The starting design is a nanobody that sits against helices and an acidic loop of its target, a CarD family transcriptional regulator from Anaerovibrio. All structures and outcomes here are computed predictions, plausible but untested by experiment.

Target sequence: MLQVGDQVVYPMHGAGEIAGIEECEIMGQVKQYFILQLPVGDIRIMIPTDNADGIGLRQISPPEMLDRVAEVLLDEPERPLGSWNKRFHSNLNRLKTGDILEVAAVIRNLILQDRRKRISGGEKRLLELARQIFVSELSFALKLPTEQAEGWMMEKLDSNHS

Starting nanobody: EVQLVESGGGVVQPGRSLRLSCAASGFRKLSFRLHWVRQAPGKGLEWIGNIDVNGRTNYNPSLKSLVTISRDDSTNTLYLQMNSLRAEDTAIYYCARRRYYRGRYRFAYWGKGTLVTVSS

A model of the two together, with the target as the first chain:
């Protein structure tokens, strides 16, 4: 059960904290909303308390999950799907899951692909989004500033690939 | 290419001990959880245990008192120490690594195995 003060991840948006619960009347209905404060972009998001699980809102990954994240970053990239269109939509769908291992795999694949051969503008934008989401969660999970969390990610990725 | 090469197998007498090695290459350092798995003649695969990058081990409960897994990061080598060997320990012993691939874990990297025969 989520509560005020919990550190959470909102798929496709990143990590933040539940700052409060407010009641709002919308279209004549009064409902409770979690107020999420996301440091990335200094954004506040309102999520109906009765639909938090449905949108995939979850708590920050525990420390033991970070060992698995590191292994994914160190591992060989997955073979790309055939067409650009299939690759882009597959990557987007994997990010939409909000699963930290899926996000890590997408980031690894795109960074390593970009190093071999420049990726498309669409893929660069997707990578930028994925990095923002991932690093925001790492920052909370490692209790590090964003720059140091980014460094942790790059250190793992470069340990076996550069 | 990632490679795992087992060694140290051979013919041993019941009651003796044996240490198997798994040399890992094709990456800059041994940064993965590694597993020992065995297959007796005509039988399925039996998981023995694993060791993570921090040296933490997990064992098949039925084998826990008989085996010890360790690693040497300076040589990128994984070890399996087996004690009080019995005829039923006769098997090909494999070193293996799991891979996370599109939402699933599976054993994706295997050595060729090393044969241990326990016989009088």
């Amino acid at each position: 059960m989520l509560q005020v003060g919990d550190q959470v991840v909102y798929p496709m948006h990143g990590a933040g904290e539940i700052a409060g619960i407010e009641e709002c009347e919308i279209m004549g209905q009064v409902k409770q909303y979690f107020i999420l404060q996301l440091p990335v972009g200094d954004i506040r998001i309102m999520i109906p308390t009765d639909n938090a699980d449905g949108i995939g809102l979850r708590q920050i990954s525990p420390p033991e999950m970070l060992d698995r994240v590191a292994e994914v970053l160190l591992d060989e990239p997955e073979r790309p799907l055939g067409s650009w269109n299939k690759r882009f939509h597959s990557n987007l769908n994997r990010l939409k899951t909000g699963d930290i291992l899926e996000v890590a795999a997408v980031i690894r694949n795109l960074i390593l692909q970009d190093r071999r051969k420049r990726i498309s503008g669409g893929e660069k934008r997707l990578l930028e989004l994925a990095r923002q989401i991932f690093v925001s969660e790492l920052s909370f999970a490692l209790k590090l500033p964003t720059e140091q969390a980014e460094g942790w990610m790059m250190e793992k990725l470069d340990s076996n690939h550069s | 290419e990632v490679q795992l090469v087992e060694s140290g197998g051979g013919v041993v007498q019941p009651g003796r001990s044996l240490r198997l090695s798994c040399a890992a290459s094709g990456f800059r350092k041994l940064s993965f959880r590694l597993h020992w798995v065995r297959q007796a003649p005509g039988k399925g695969l039996e998981w023995i245990g694993n060791i993570d990058v921090n040296g933490r081990t997990n064992y098949n409960p039925s084998l826990k008192s008989l085996v010890t897994i360790s690693r040497d990061d300076s040589t990128n080598t994984l070890y399996l120490q087996m004690n009080s060997l019995r005829a039923e320990d006769t098997a090909i012993y494999y070193c293996a690594r799991r891979r996370y691939y599109r939402g699933r874990y599976r054993f994706a990297y295997w050595g060729k195995g090393t044969l241990v025969t326990v016989s009088s």

Residues are numbered sequentially along each chain, without an antibody numbering scheme. Most contacts come from CDR3, the binder's third binding loop. Its Arg97 and Arg99 form salt bridges with target Asp75, Tyr100 lies against target Val72, Leu101 and Glu102, and Tyr101 and Arg102 meet the target loop around Glu78. In CDR1, Phe32 rests on target Leu74. Each design below makes one substitution in the parent, meaning the best design so far.

## Design 1: R102Y

Is R102Y positive, negative or neutral for predicted affinity? Positive, most likely. Binder Arg102 touches target Leu81 but puts a positive charge near target Arg94. Tyrosine keeps the hydrogen bonds to target Glu78 and the Arg79 backbone while settling against Glu78 and Arg94, and binder Tyr101 gains its own bond to that backbone. Trading repulsion for packing probably explains the gain. This design becomes the parent.

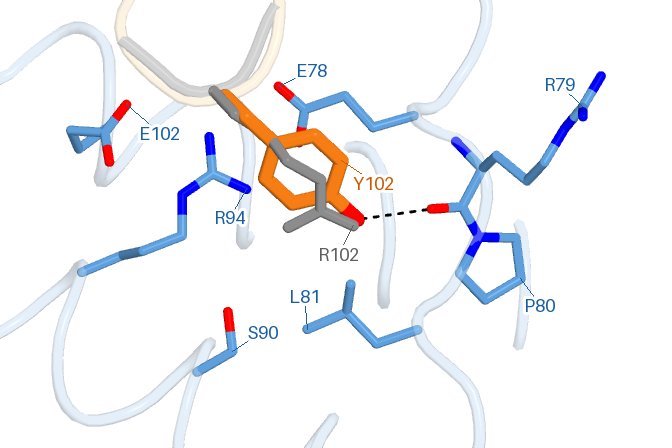
R102Y, with the old side chain in gray, the new one in orange and target residues, including Glu78, Arg79 and Arg94, in blue. Here and below, any dashes link polar atoms that lie close in one sampled model; some don't hold up in repeat predictions, and the text doesn't count them.

## Design 2: Y100T

True or false: Y100T is expected to cost the nanobody some binding? True, and the predicted loss is large. Binder Tyr100 covers hydrophobic target Val72 and Leu101 and hydrogen-bonds to Glu102. Threonine is probably too short to do both, though this variant cannot be placed reliably on the target.

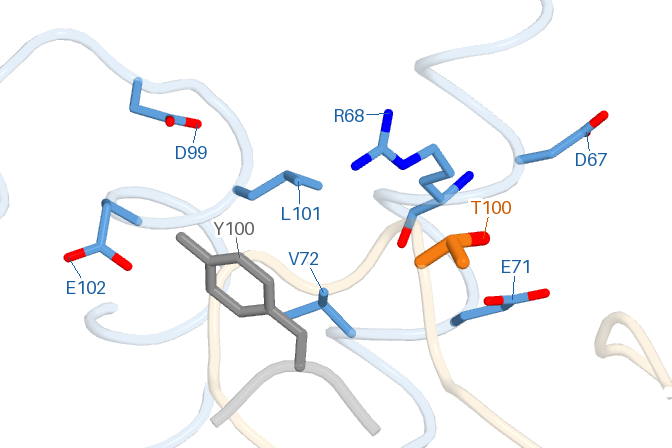
Y100T laid onto the parent's pose, near target Val72, Leu101 and Glu102.

## Design 3: G103R

Will the target be bound less tightly in the model after G103R? Yes, far less tightly, by prediction. Gly103 in CDR3 bonds through its backbone to target Glu102. Arginine might seem a natural partner for that acid, but the variant has no dependable pose. The close backbone approach may need glycine's small size or flexibility.

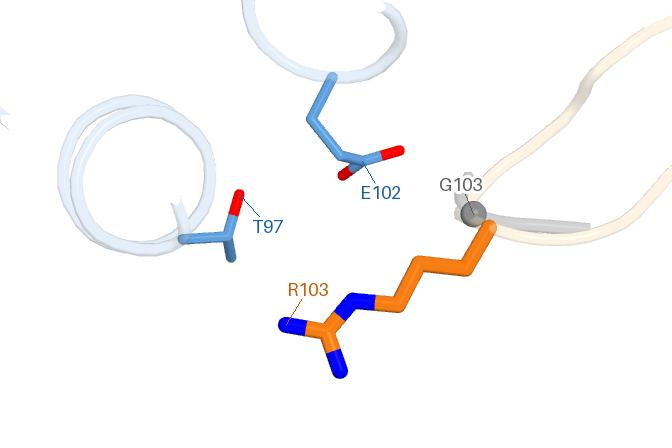
G103R beside target Thr97 and Glu102.

## Design 4: D52Y

Would you rate D52Y as positive, negative or neutral for modelled affinity? Most likely neutral, so the parent stays. Asp52 in CDR2 lies near another acid, target Asp67. Tyrosine removes that repulsion but finds no lasting contact. Elsewhere, binder Arg33 gains a salt bridge to target Glu71 while nearing positive Arg68, and binder Tyr105 loses its hydrogen bond to Arg68. These shifts may cancel.

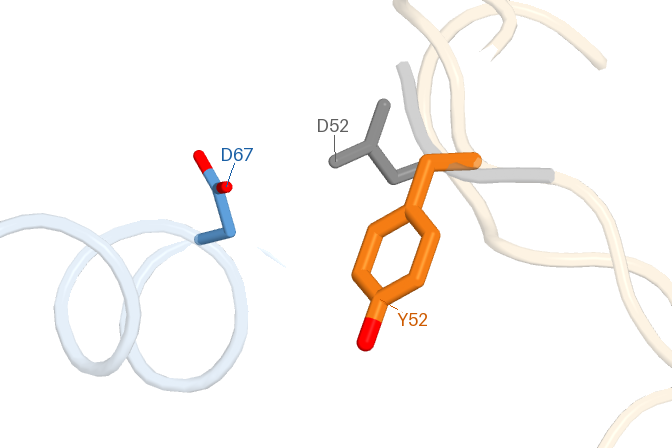
D52Y next to target Asp67.

## Design 5: Y100V

Is it true that Y100V would sacrifice some predicted binding? It is, and a great deal. Valine is hydrophobic, like target Val72 and Leu101, but lacks tyrosine's reach and its hydroxyl for Glu102. No trustworthy pose emerges, but together with threonine, the result suggests that a short branched side chain cannot stand in for the ring.

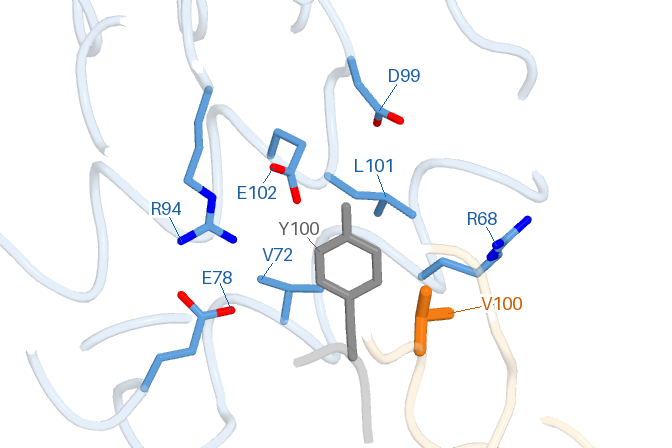
Y100V superimposed on the parent's pose, with target Val72, Leu101 and Glu102.

## Design 6: Y102N

Should we expect a looser hold on the target after Y102N? Yes, the predicted hold is looser. Asparagine can form hydrogen bonds, but offers much less surface than the binder's Tyr102 ring lays against target Glu78 and Arg94. Lost packing is a plausible cause, although the variant's placement is uncertain.

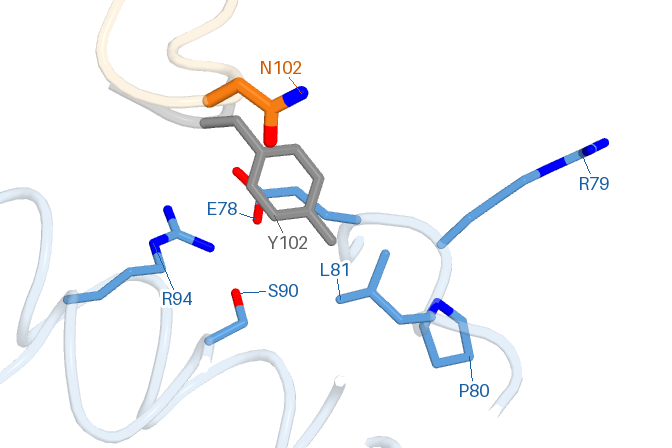
Y102N among target Glu78, Arg79, Leu81 and Arg94.

## Design 7: Y101I

Does Y101I raise, lower or preserve computed affinity? It most likely preserves it, and the parent is unchanged. Binder Tyr101 leans on target Glu78 and bonds to the Arg79 backbone, whereas isoleucine only grazes Glu78. Binder Arg99 also loses a bond to the backbone of target Pro77. The contacts do not explain why these losses cost so little.

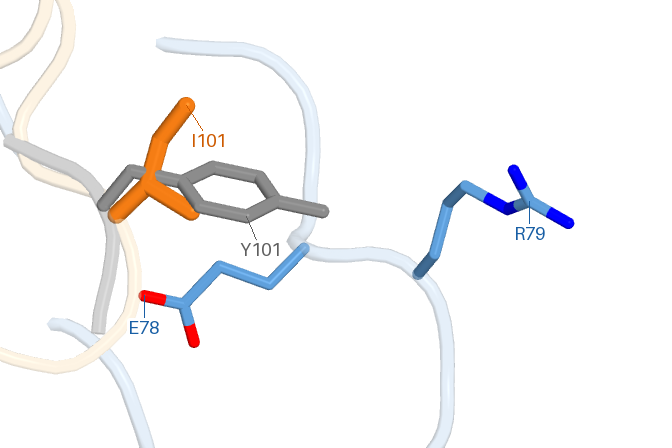
Y101I alongside target Glu78 and Arg79.

## Design 8: D52W

True or false: D52W would weaken modelled binding? False; predicted binding improves. Tryptophan removes the binder's negative charge near target Asp67 and spreads across Asp67 and Glu71. Binder Arg33 and Tyr105 change contacts as they do with D52Y, and binder Phe32 eases off Glu71. Since tyrosine also removes the charge, the larger ring's packing probably makes the difference. D52W joins R102Y in the parent.

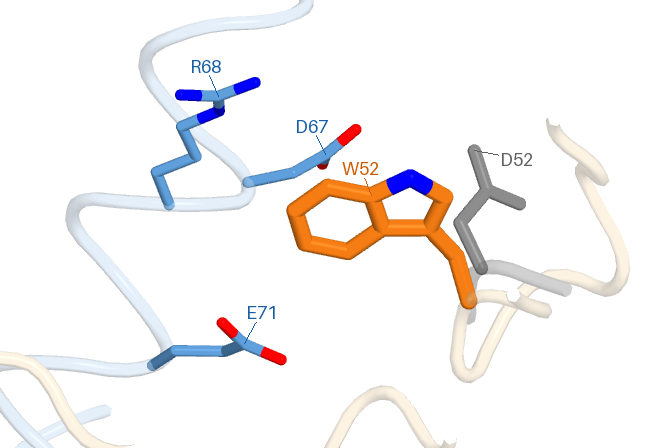
D52W with target Asp67, Arg68 and Glu71.

## Design 9: R33G

Is the target predicted to be held less tightly after R33G? No, the model has it held far more tightly. Arg33 in CDR1 packs and forms a salt bridge with target Glu71, but also sits near positive Arg68. Glycine keeps only the backbone hydrogen bond to Glu71.

Binder Asn54 and Arg56 now reach target Asp67, although binder Phe32 leaves target Leu74 and Asp75, and binder Arg98 nears Arg68. Removing a bulky, partly repelled side chain may let the loops seat better, outweighing the salt bridge. R33G is carried forward.

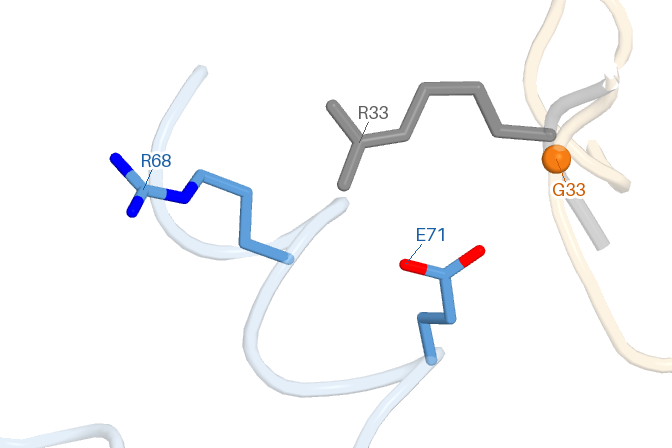
R33G opposite target Arg68 and Glu71.

## Design 10: Y102G

How does Y102G rate for predicted affinity: positive, negative or neutral? Negative, most likely. Without its ring, binder position 102 leaves target Arg94 and scarcely meets Glu78. Binder Arg99, Tyr101 and Gly103 each lose a hydrogen bond to the target too, suggesting that tyrosine steadies this whole stretch of CDR3.

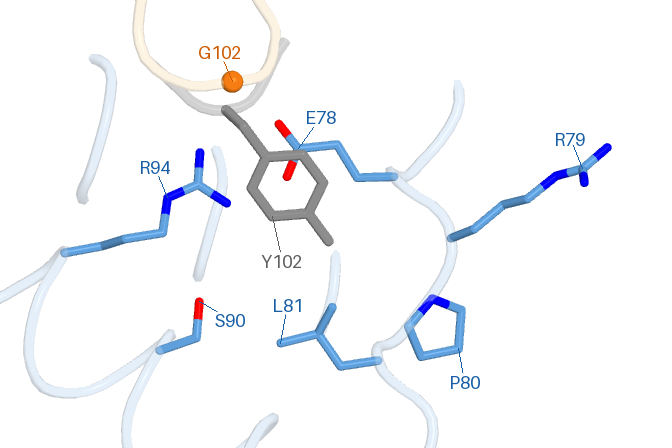
Y102G near target Glu78, Arg79 and Arg94.

## Design 11: Y105V

Is it true or false that Y105V gives up some computed binding? True, and the predicted drop is steep. Tyr105 in CDR3 lies against target Arg68 and Leu101 and, in this parent, hydrogen-bonds to Arg68. Valine only brushes Arg68 and seems too short to span the pair. A new bond from binder Trp52 to target Asp67 does not compensate.

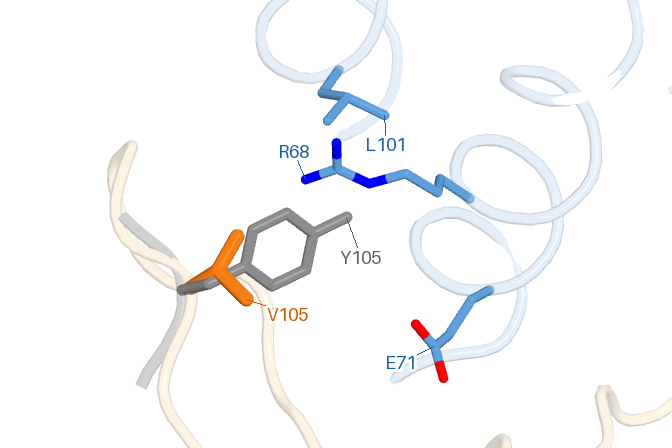
Y105V facing target Arg68, Glu71 and Leu101.

## Design 12: Y101D

Will Y101D loosen the modelled grip on the target? Yes, a much weaker grip is predicted. Aspartate gives up the binder tyrosine's packing and hydrogen bond and sets a negative charge beside target Glu78. Isoleucine sheds much the same contacts with little effect, so charge repulsion is the likelier cause.

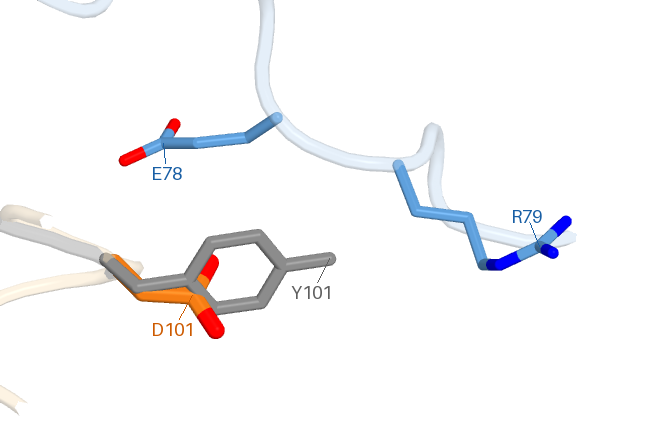
Y101D beside target Glu78 and Arg79.

## Design 13: Y105M

Is Y105M a gain, a loss or neither for expected affinity? A loss, most likely. Methionine makes only glancing contact with target Leu101 and keeps none of the binder tyrosine's hold on Arg68. The setback is smaller than with valine, perhaps because of the added length, but a flexible chain appears to be a poor replacement for the ring.

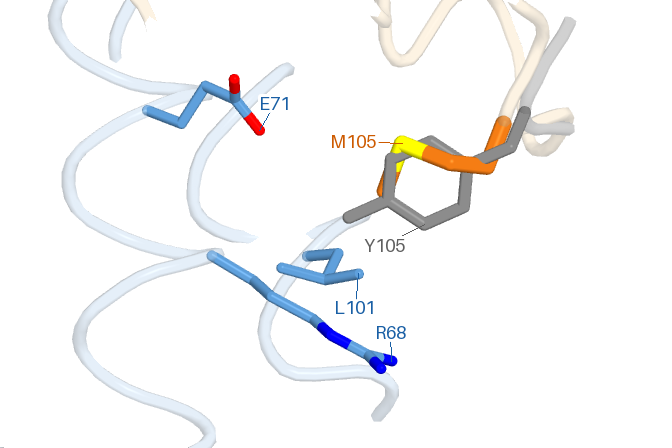
Y105M with target Arg68, Glu71 and Leu101.

## Design 14: F32D

True or false: F32D would take away some predicted binding? True, by a wide margin. Binder Phe32 hardly touches target Glu71 in the parent, so its direct contacts explain little. Aspartate bonds to target Asn160, and binder Arg98 gains a salt bridge to Glu71. However, binder Gly33 loses its bond to Glu71 and binder Arg56 its packing on target Asp67. Phenylalanine may help hold CDR1 in shape.

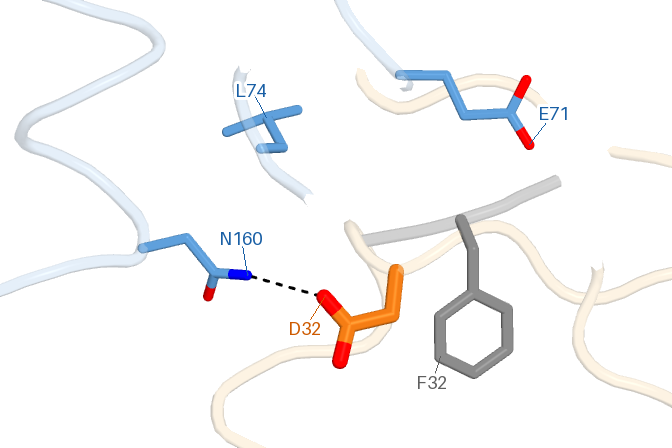
F32D among target Glu71, Leu74 and Asn160.

## Design 15: Y105F

Does the model bind the target less tightly after Y105F? Yes, predicted binding is weaker. Phenylalanine contacts target Arg68, Glu71, Val72 and Leu101, but has no hydroxyl to bond with Arg68. Binder Phe32 and Arg98 gain contacts, while binder Gly33 and Tyr101 lose hydrogen bonds and Arg56 loses packing. The hydroxyl seems to matter even when the ring is well surrounded.

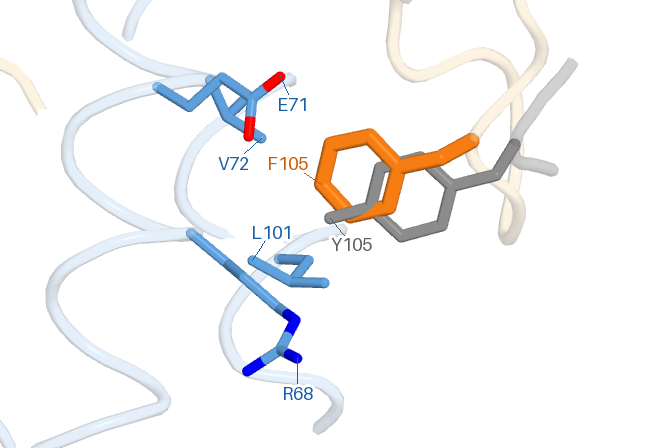
Y105F amid target Arg68, Glu71, Val72 and Leu101.

## Design 16: Y100I

Would you call Y100I positive, negative or neutral for computed affinity? Strongly negative, most likely. Isoleucine still meets target Val72 and Leu101 but loses both the packing and the hydrogen bond with Glu102. As with threonine and valine, the inference is that binder position 100 needs to reach the acid as well as the hydrophobic patch.

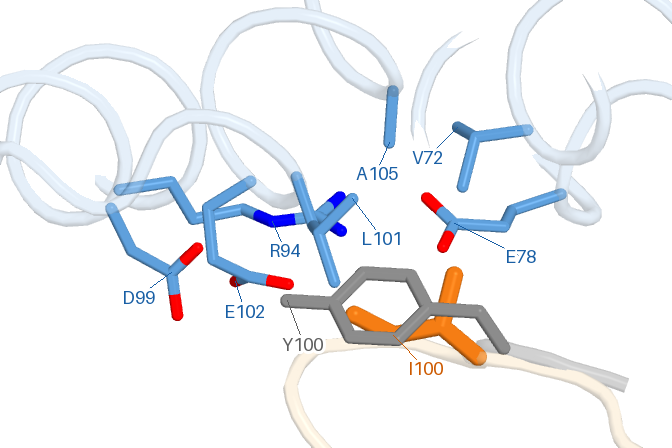
Y100I near target Val72, Leu101 and Glu102.

## Design 17: S31Y

Is it true that S31Y is expected to reduce binding? It is, and the computed loss is large. Ser31 in CDR1 rests against target Asn160, whereas tyrosine lies on Leu74 instead. Binder Phe32 and Arg99 gain contacts, but binder Arg56 stops packing against target Asp67. The bulky ring may shift how the loops sit, though the contacts alone do not account for so large an effect.

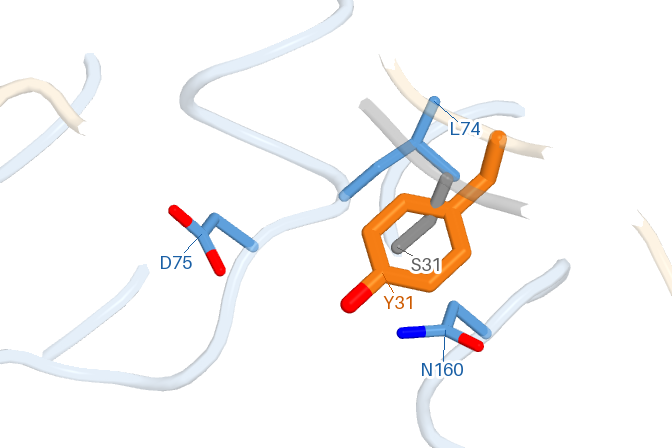
S31Y with target Leu74, Asp75 and Asn160.

## Design 18: Y101I

Will predicted binding be less tight after Y101I, now that the parent carries D52W and R33G? No, it is modelled as about equally tight, and the parent stays. Isoleucine again skims target Glu78 and lacks the bond to the Arg79 backbone. The same result in two backgrounds suggests that this binder ring is dispensable.

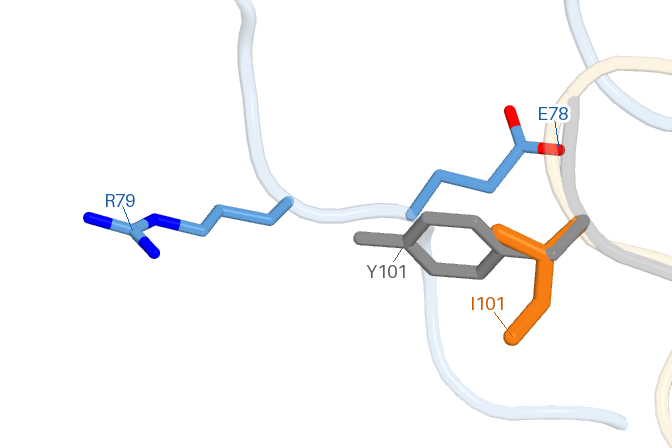
Y101I next to target Glu78 and Arg79.

## What the predictions favor

The best design of the series is R33G+D52W+R102Y, which has a confidently modelled interface and is predicted to bind far better than the start.

Its sequence: EVQLVESGGGVVQPGRSLRLSCAASGFRKLSFGLHWVRQAPGKGLEWIGNIWVNGRTNYNPSLKSLVTISRDDSTNTLYLQMNSLRAEDTAIYYCARRRYYYGRYRFAYWGKGTLVTVSS

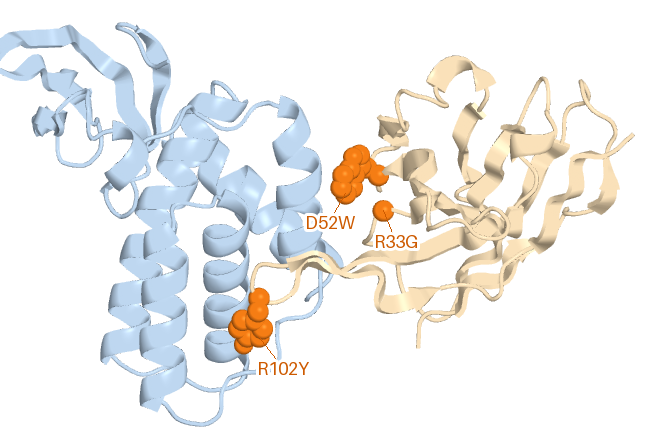
The whole complex, with the target in pale blue, the binder in pale orange and R33G+D52W+R102Y marked by orange spheres.

The predictions favor an interface carried by three CDR3 tyrosines. Tyr100 spans target Val72, Leu101 and Glu102, Tyr102 lies against target Glu78 and Arg94, and Tyr105 covers target Leu101 while bonding to Arg68. Binder Arg97 and Arg99 pair with target Asp75, though neither is varied here. Binder position 101 accepts either tyrosine or isoleucine.

Around that core, the favored binder has tryptophan at 52 to cover target Asp67, Arg68 and Glu71, and glycines at 33 and 103, where its backbone bonds to target glutamates. It also keeps Ser31 and Phe32. The predictions advise against arginine at binder positions 33, 102 and 103, aspartate at 32 and 101, a bulky ring at 31, and smaller replacements for any of the three central tyrosines.